Engineer: The target is the ribonuclease VapC from Verrucomicrobiota: MSHLVDANVLCEATRPEANPNVLAWLEKHDADLHVSVITLGEIEKGIRLLPRSRKRSQLERWYDELVASFEGRVLPVDQAVMSEWSALYARNQKAGRLLPGFDSLLAATAACHGLTIATRNADDFPADAKLVNPWKAG

The starting nanobody is: QVQLQESGGGLVQPGGSLRLSCIASGRIVLTKAFGWFRQVPGKERTFVSGIETLTDTTYYVNSVKGRFTISRDRAKNTVYLQMNSLKPEDTAVYYCAAESIQGTWSYWGQGTQVTVSS

Predicted complex (target, then binder):
């Protein structure tokens, strides 16, 4: 089973007291992980918002290694993803649900590539999205 | 998964120096640390030195403190062990290892022989 991981799942690996379920999940599925350019942008933005510090420098180096580690598994927002997004967004809007912009693009990316989204925040995604929450998975 | 390949072992006189290298490949971002272990025939592998992947914090067993230095070249994905003031007691097969993010030394190289003899 191949996965699209969100920023919170990946950043858990940098925490001193990381949740052991998430670490076990990441290790179990590491051969099948994909990441969106959107998620990489969110991670980099978070680092850029930190003040200059040893911690920021450590995370900058970690980010470079993260990007290199996902070579071949970084998924773009291309025309196919945007076409999937338009259908997804339109049917949810007609049903009275307004989806968050980045999360709906992640859902569209996952649908386009047949991936399950690994996230802590399942409520931010469409009800029909394939999801797993590594904090609750055993 | 992480793959490790050591080099740099050899024969050296007491008081001499060697530098061991370990090239790492694969999903390095999901490792907690790299380390060096050593093994003499008939005994278990023992920890020599380690370096954390996020912080570059280093650790040494007491018998090598001040003589051995672990370091990384992140651009080359290479871990080094600089071994100075070598003693006959340092004779062993040296293994490069990687600690998974779960805290288990799960990935191992094939080993490189270091022999210190007069």
């Amino acid at each position: 089973m191949s996965h699209l991981v969100d920023a919170n799942v990946l950043c858990e690996a940098t925490r001193p007291e990381a949740n052991p379920n998430v670490l076990a999940w990441l290790e179990k599925h590491d051969a099948d992980l994909h990441v969106s350019v959107i998620t990489l942008g969110e991670i980099e933005k978070g680092i850029r918002l930190l003040p200059r510090s040893r911690k920021r420098s450590q995370l900058e180096r970690w980010y470079d290694e993260l990007v290199a580690s996902f070579e071949g598994r970084v998924l773009p927002v291309d025309q196919a993803v945007m076409s999937e997004w338009s259908a997804l967004y339109a049917r949810n809007q007609k049903a009275g649900r307004l989806l968050p912009g980045f999360d709906s693009l992640l859902a569209a990316t996952a649908a386009c590539h047949g991936l399950t989204i690994a996230t802590r925040n399942a409520d931010d995604f469409p009800a029909d999205a394939k999801l797993v929450n590594p904090w609750k998975a055993g | 998964q992480v793959q490790l390949q050591e080099s740099g072992g050899g024969l050296v006189q007491p008081g001499g120096s060697l530098r061991l290298s370990c090239i790492a490949s694969g999903r390095i971002v999901l490792t907690k640390a790299f380390g060096w272990f050593r093994q003499v025939p008939g005994k278990e592998r023992t920890f020599v030195s380690g370096i954390e992947t996020l912080t570059d914090t280093t650790y040494y067993v007491n018998s090598v403190k001040g003589r051995f230095t672990i370091s990384r070249d992140r651009a080359k994905n290479t871990v080094y062990l600089q071994m100075n003031s070598l003693k006959p007691e340092d004779t062993a097969v040296y293994y490069c290892a990687a600690e998974s993010i779960q805290g288990t030394w799960s990935y191992w190289g094939q080993g490189t022989q270091v022999t210190v003899s007069s």

Where do they meet?

Analyst: On target helices and adjoining loops. Numbering each chain sequentially, the binder's CDR1 lies against target Asp30, Trp62, Leu66 and Ser69, CDR2 against Thr14, Gln58 and Trp62, and CDR3 against Leu23, Leu26 and Glu27. Framework Arg72 and Arg74 form salt bridges with target Glu65. All structures and outcomes here are computed, not measured. Each step mutates the parent, the best binder so far.

Engineer: First comes Val29→Ile + Ile101→Ala + Gln102→Arg. Val29 touches target Trp62, Glu65, Leu66 and Ser69, Ile101 touches Leu23 and Leu26, and Gln102 hydrogen-bonds to Glu27. Is this harmful or helpful to the complex?

Analyst: Harmful, by prediction, so the parent stays. Ile29 loses target Glu65, Ala101 loses Leu26, and Arg102 loses Glu27. Any of these losses could contribute.

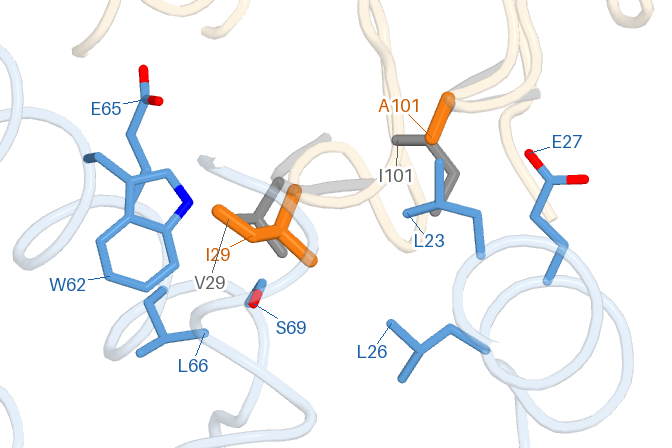
Val29→Ile and Ile101→Ala near target Leu23, Leu26, Trp62 and Leu66, with old side chains gray, new ones orange and target residues blue. Only one of the repeated predictions is pictured each time, with dashes for its possible hydrogen bonds; a bond that most other predictions lack is treated as absent in the text.

Engineer: Leu54→His changes a residue resting on target Thr14, Gln58 and Trp62. Does it cost us anything?

Analyst: Yes, predicted binding drops. Histidine keeps target Trp62 and hydrogen-bonds with Arg61 and Glu65, but leaves Thr14 and Gln58. The polar contacts apparently don't repay the lost packing.

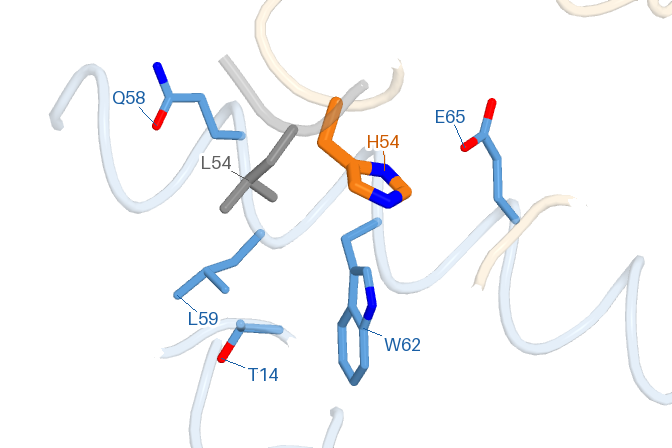
Leu54→His beside target Thr14, Gln58, Trp62 and Glu65.

Engineer: In Thr55→Leu + Gln102→Ser + Tyr107→Ile, Thr55 touches target Gln58, Gln102 touches Leu23, Ala24 and Glu27, and Tyr107 grazes Glu27. Can this be regarded as beneficial?

Analyst: No, it is predicted to be detrimental. Leu55 makes a backbone hydrogen bond with target Gln58, and Ile107 has no lasting contact. Ser102 still bonds to target Glu27 but gives up glutamine's packing, one possible cause.

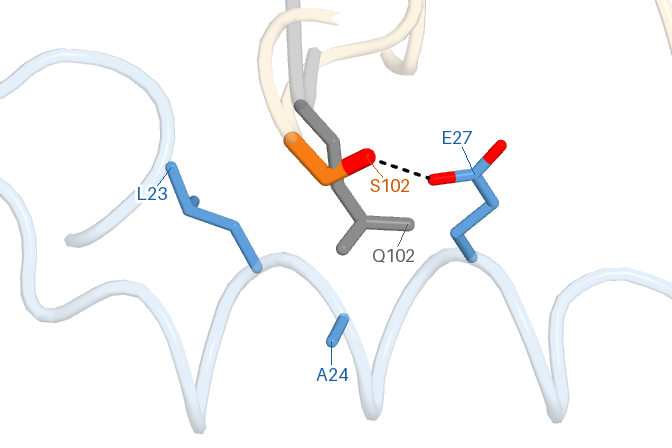
Gln102→Ser beside target Leu23, Ala24 and Glu27.

Engineer: Leu30→Phe replaces a leucine lying against target Asp30. Is the variant a stronger binder than the parent, or a weaker one?

Analyst: A stronger one in the predictions, and it becomes the parent. The ring reaches target Leu10, Leu26, Leu33 and Phe70, probably filling a hydrophobic pocket that leucine leaves largely empty. Binder Ile101 also shifts from target Leu26 to Ala13.

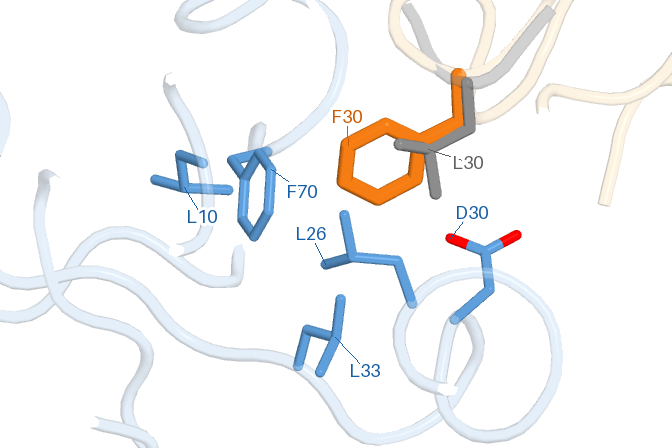
Leu30→Phe among target Leu10, Leu26, Asp30, Leu33 and Phe70.

Engineer: Ile101→Val shortens the side chain on target Ala13 and Leu23. Is binding up, down, or flat?

Analyst: Down, as modelled. Valine keeps only target Leu23, which suggests that isoleucine's extra carbon provides useful reach across this nonpolar patch.

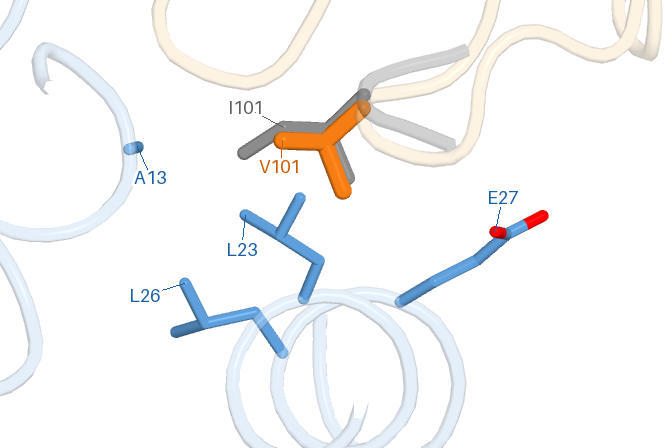
Ile101→Val near target Ala13, Leu23 and Leu26.

Engineer: Consider Val29→Met + Phe30→Asn + Ile101→Leu. Val29 sits on the target's Trp62 helix, Phe30 in the pocket, and Ile101 on Ala13 and Leu23. Harmful or helpful?

Analyst: Very harmful, by prediction. Met29 stays on the helix and Leu101 trades target Ala13 for Leu26, while Asn30 abandons the pocket to bond with target Asp30. Binder Ser100 also loses its bond to Glu27. The emptied pocket is a likely cause, though it isn't isolated here.

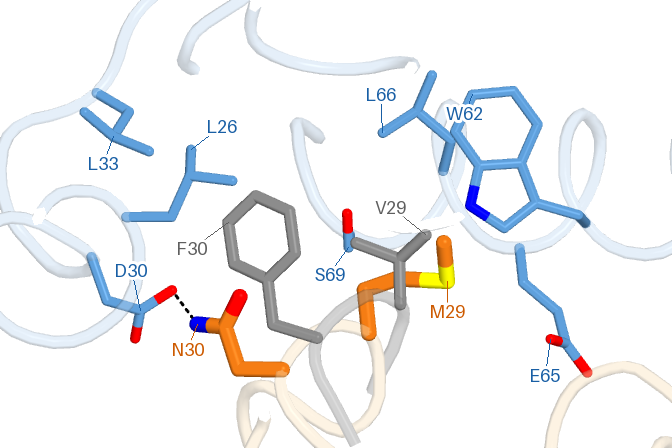
Val29→Met and Phe30→Asn near target Leu26, Asp30, Trp62 and Leu66.

Engineer: With Gly26→Tyr + Thr55→Leu + Ser100→Asp, the old residues respectively graze target Ser69, touch Gln58 and hydrogen-bond to Glu27. Is there a cost?

Analyst: Yes, a large predicted one. The binder cannot be placed reliably, so its contacts are unknown. Aspartate might repel target Glu27, but the other mutations could matter too.

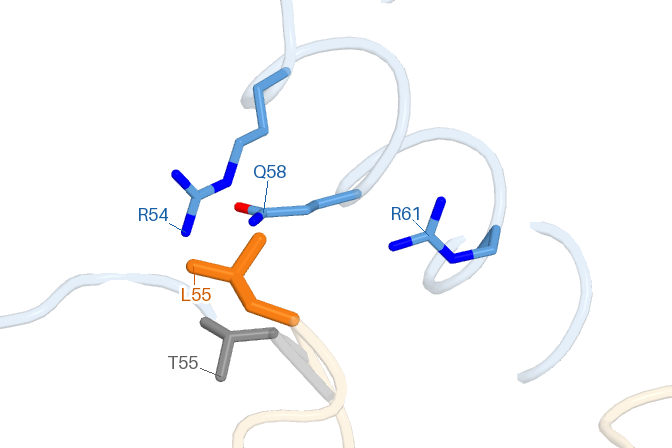
Thr55→Leu, laid onto the parent's pose, near target Arg54, Gln58 and Arg61.

Engineer: Take Ile28→Ser + Phe30→Leu + Ser106→Phe. Ile28's backbone bonds to target Ser69, Phe30 fills the pocket, and Ser106 brushes Glu27. Is this beneficial?

Analyst: No, it is computed to be strongly detrimental. Ser28 only skims the target, Phe106 finds no stable partner, and Leu30 touches just target Leu26 and Asp30. Binder residues 28 and 29 both lose their backbone bonds to Ser69, plausibly compounding the poorer pocket fit.

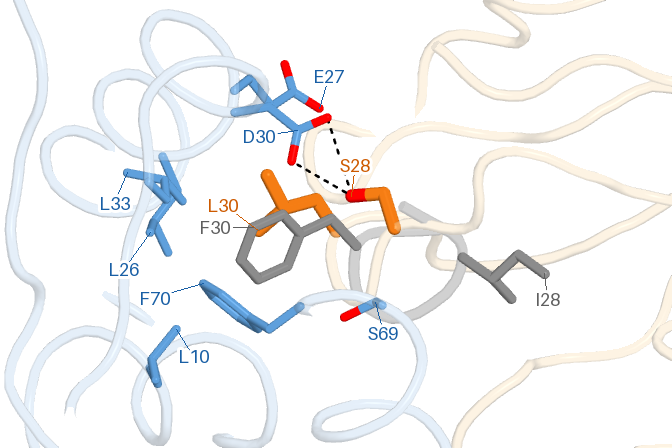
Phe30→Leu and Ile28→Ser near target Leu26, Asp30, Ser69 and Phe70.

Engineer: Val29→Leu + Ser100→Asp + Ile101→Leu alters the contacts with the target's Trp62 helix, Glu27, and Ala13 and Leu23. Stronger or weaker?

Analyst: Far weaker, as predicted. Leu29 keeps only target Trp62 and Leu66, Leu101 touches Leu23 and Leu26, and Asp100 puts a negative charge beside Glu27. Binder Gln102 loses its Glu27 bond, and Phe30 loses target Phe70. Repulsion and altered shape may both contribute.

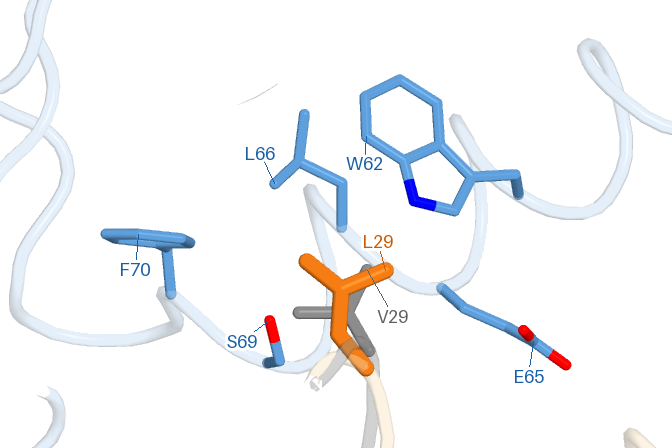
Val29→Leu beside target Trp62, Glu65, Leu66, Ser69 and Phe70.

Engineer: Asp56→Glu lengthens a residue that just brushes target Arg61. Up, down, or flat?

Analyst: Predicted binding is about flat, so the parent keeps aspartate. Glutamate also only brushes target Arg61, probably too peripheral a contact to matter.

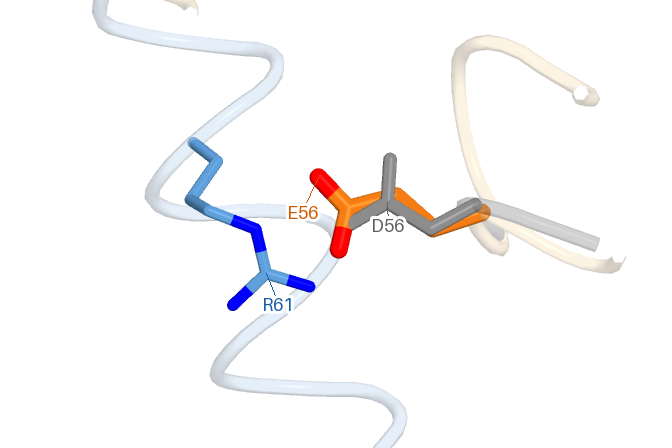
Asp56→Glu beside target Arg61.

Engineer: Phe30→Asp replaces the ring among target Leu10, Leu26, Leu33 and Phe70. Does that harm or help?

Analyst: It is predicted to harm greatly, and no trustworthy binding geometry emerges. A carboxylate is costly to bury among nonpolar side chains and presumably cannot replace the ring's packing.

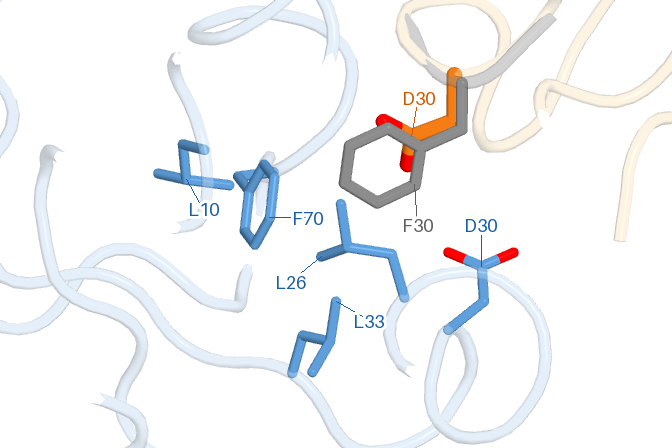
Phe30→Asp, laid onto the parent's pose, among target Leu10, Leu26, Leu33 and Phe70.

Engineer: Now Arg27→Ile + Ser100→Thr + Gln102→Thr. Arg27 forms a salt bridge with target Asp30 and touches Ser69 and Phe70, close to Arg73. Ser100 and Gln102 bond to target Glu27. Does this cost us anything?

Analyst: No, it gains predicted binding and becomes the parent. Ile27 rests on target Asp30, both threonines bond to and lie against Glu27, and binder Ile101 moves from Ala13 back to Leu26. Relieving repulsion from target Arg73 may help, as may closer packing around Glu27, but no single mutation can take the credit.

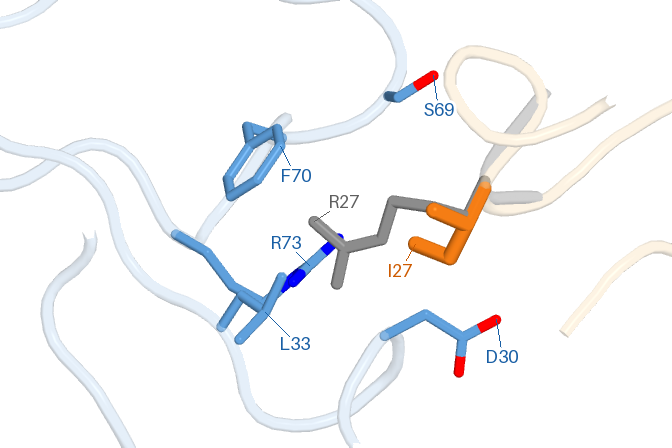
Arg27→Ile near target Asp30, Ser69, Phe70 and Arg73.

Engineer: In Ile28→Thr + Val29→Met + Asp56→Trp, Ile28 and Val29 make backbone bonds to target Ser69, Val29 lies on that helix, and Asp56 grazes Arg61. Can we call this beneficial?

Analyst: No, the prediction is much worse. Thr28 bonds to target Asp30, Met29 reaches Leu10, and Trp56 leans on Arg61. Meanwhile binder Phe30 loses Leu10, and Gln1 and Ile27 lose Asp30. Methionine may be competing with the ring for space.

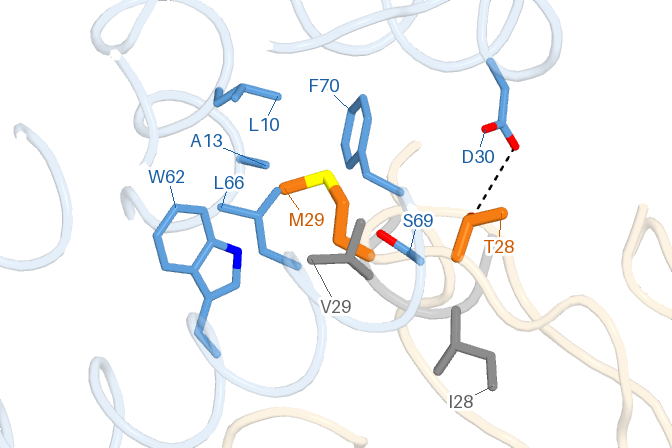
Val29→Met and Ile28→Thr near target Leu10, Asp30, Trp62 and Ser69.

Engineer: Val29→Phe alone changes the residue on target Trp62, Glu65, Leu66 and Ser69. Stronger or weaker?

Analyst: Much weaker, as modelled. Phe29 reaches target Leu10 but no longer packs against Glu65 or Ser69. Again binder Phe30 loses Leu10 and Ile27 loses Asp30, suggesting that bulk here displaces the neighbouring residues.

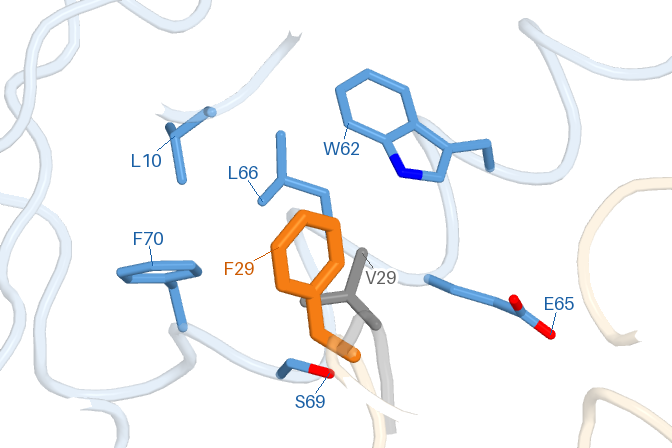
Val29→Phe among target Leu10, Trp62, Leu66 and Ser69.

Engineer: Ile27→Tyr replaces the side chain on target Asp30. Is binding up, down, or flat?

Analyst: Down, by prediction. Tyrosine keeps target Asp30, adds Ser69 and hydrogen-bonds to Arg73, so the contacts don't explain the decline.

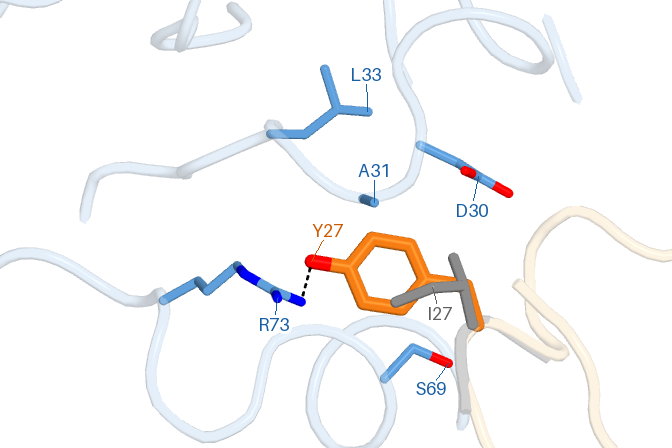
Ile27→Tyr near target Asp30, Ser69 and Arg73.

Engineer: In Gly26→Lys + Ile27→Val + Asp56→Glu, Gly26 skims target Ser69, Ile27 touches Asp30, and Asp56 skims Arg61. Harmful or helpful?

Analyst: Harmful, as computed. Lys26 holds no contact, Val27 moves to target Glu65 and Ser69, and Glu56 stays marginal. Binder Gln1 and Ile28 lose their backbone bonds and Phe30 loses target Phe70, so CDR1 may be seated less well.

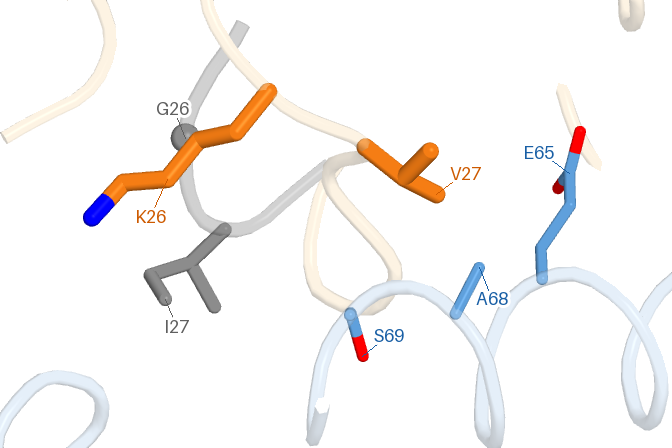
Ile27→Val and Gly26→Lys near target Glu65, Ala68 and Ser69, with the parent laid onto the new pose.

Engineer: Which design is best overall?

Analyst: The one carrying Arg27→Ile + Leu30→Phe + Ser100→Thr + Gln102→Thr. It is predicted to bind far better than the start, with moderate confidence in its interface: QVQLQESGGGLVQPGGSLRLSCIASGIIVFTKAFGWFRQVPGKERTFVSGIETLTDTTYYVNSVKGRFTISRDRAKNTVYLQMNSLKPEDTAVYYCAAETITGTWSYWGQGTQVTVSS

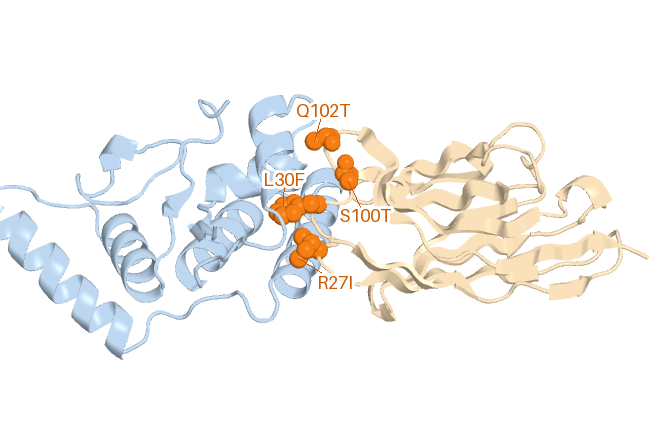
The final complex, with the target pale blue, the binder pale orange and side chains that differ from the start as orange spheres.

Engineer: What does this target want from a binder?

Analyst: The predictions most clearly favor phenylalanine at binder position 30, in the pocket lined by target Leu10, Leu26, Leu33 and Phe70. Beside it they favor a compact valine at 29, isoleucine at 27, and backbone bonds from 28 and 29 to target Ser69. Binder Leu54 and Ile101 supply nonpolar packing on target Trp62 and Leu23 respectively, while neutral threonines at 100 and 102 hydrogen-bond to Glu27. The framework arginines keep their salt bridges with target Glu65.

They disfavor smaller or polar residues at 30, extra bulk at 29, tyrosine at 27, histidine at 54 and a shorter side chain at 101. Negative charge at 100 also looks unfavorable, though it appears only alongside other mutations.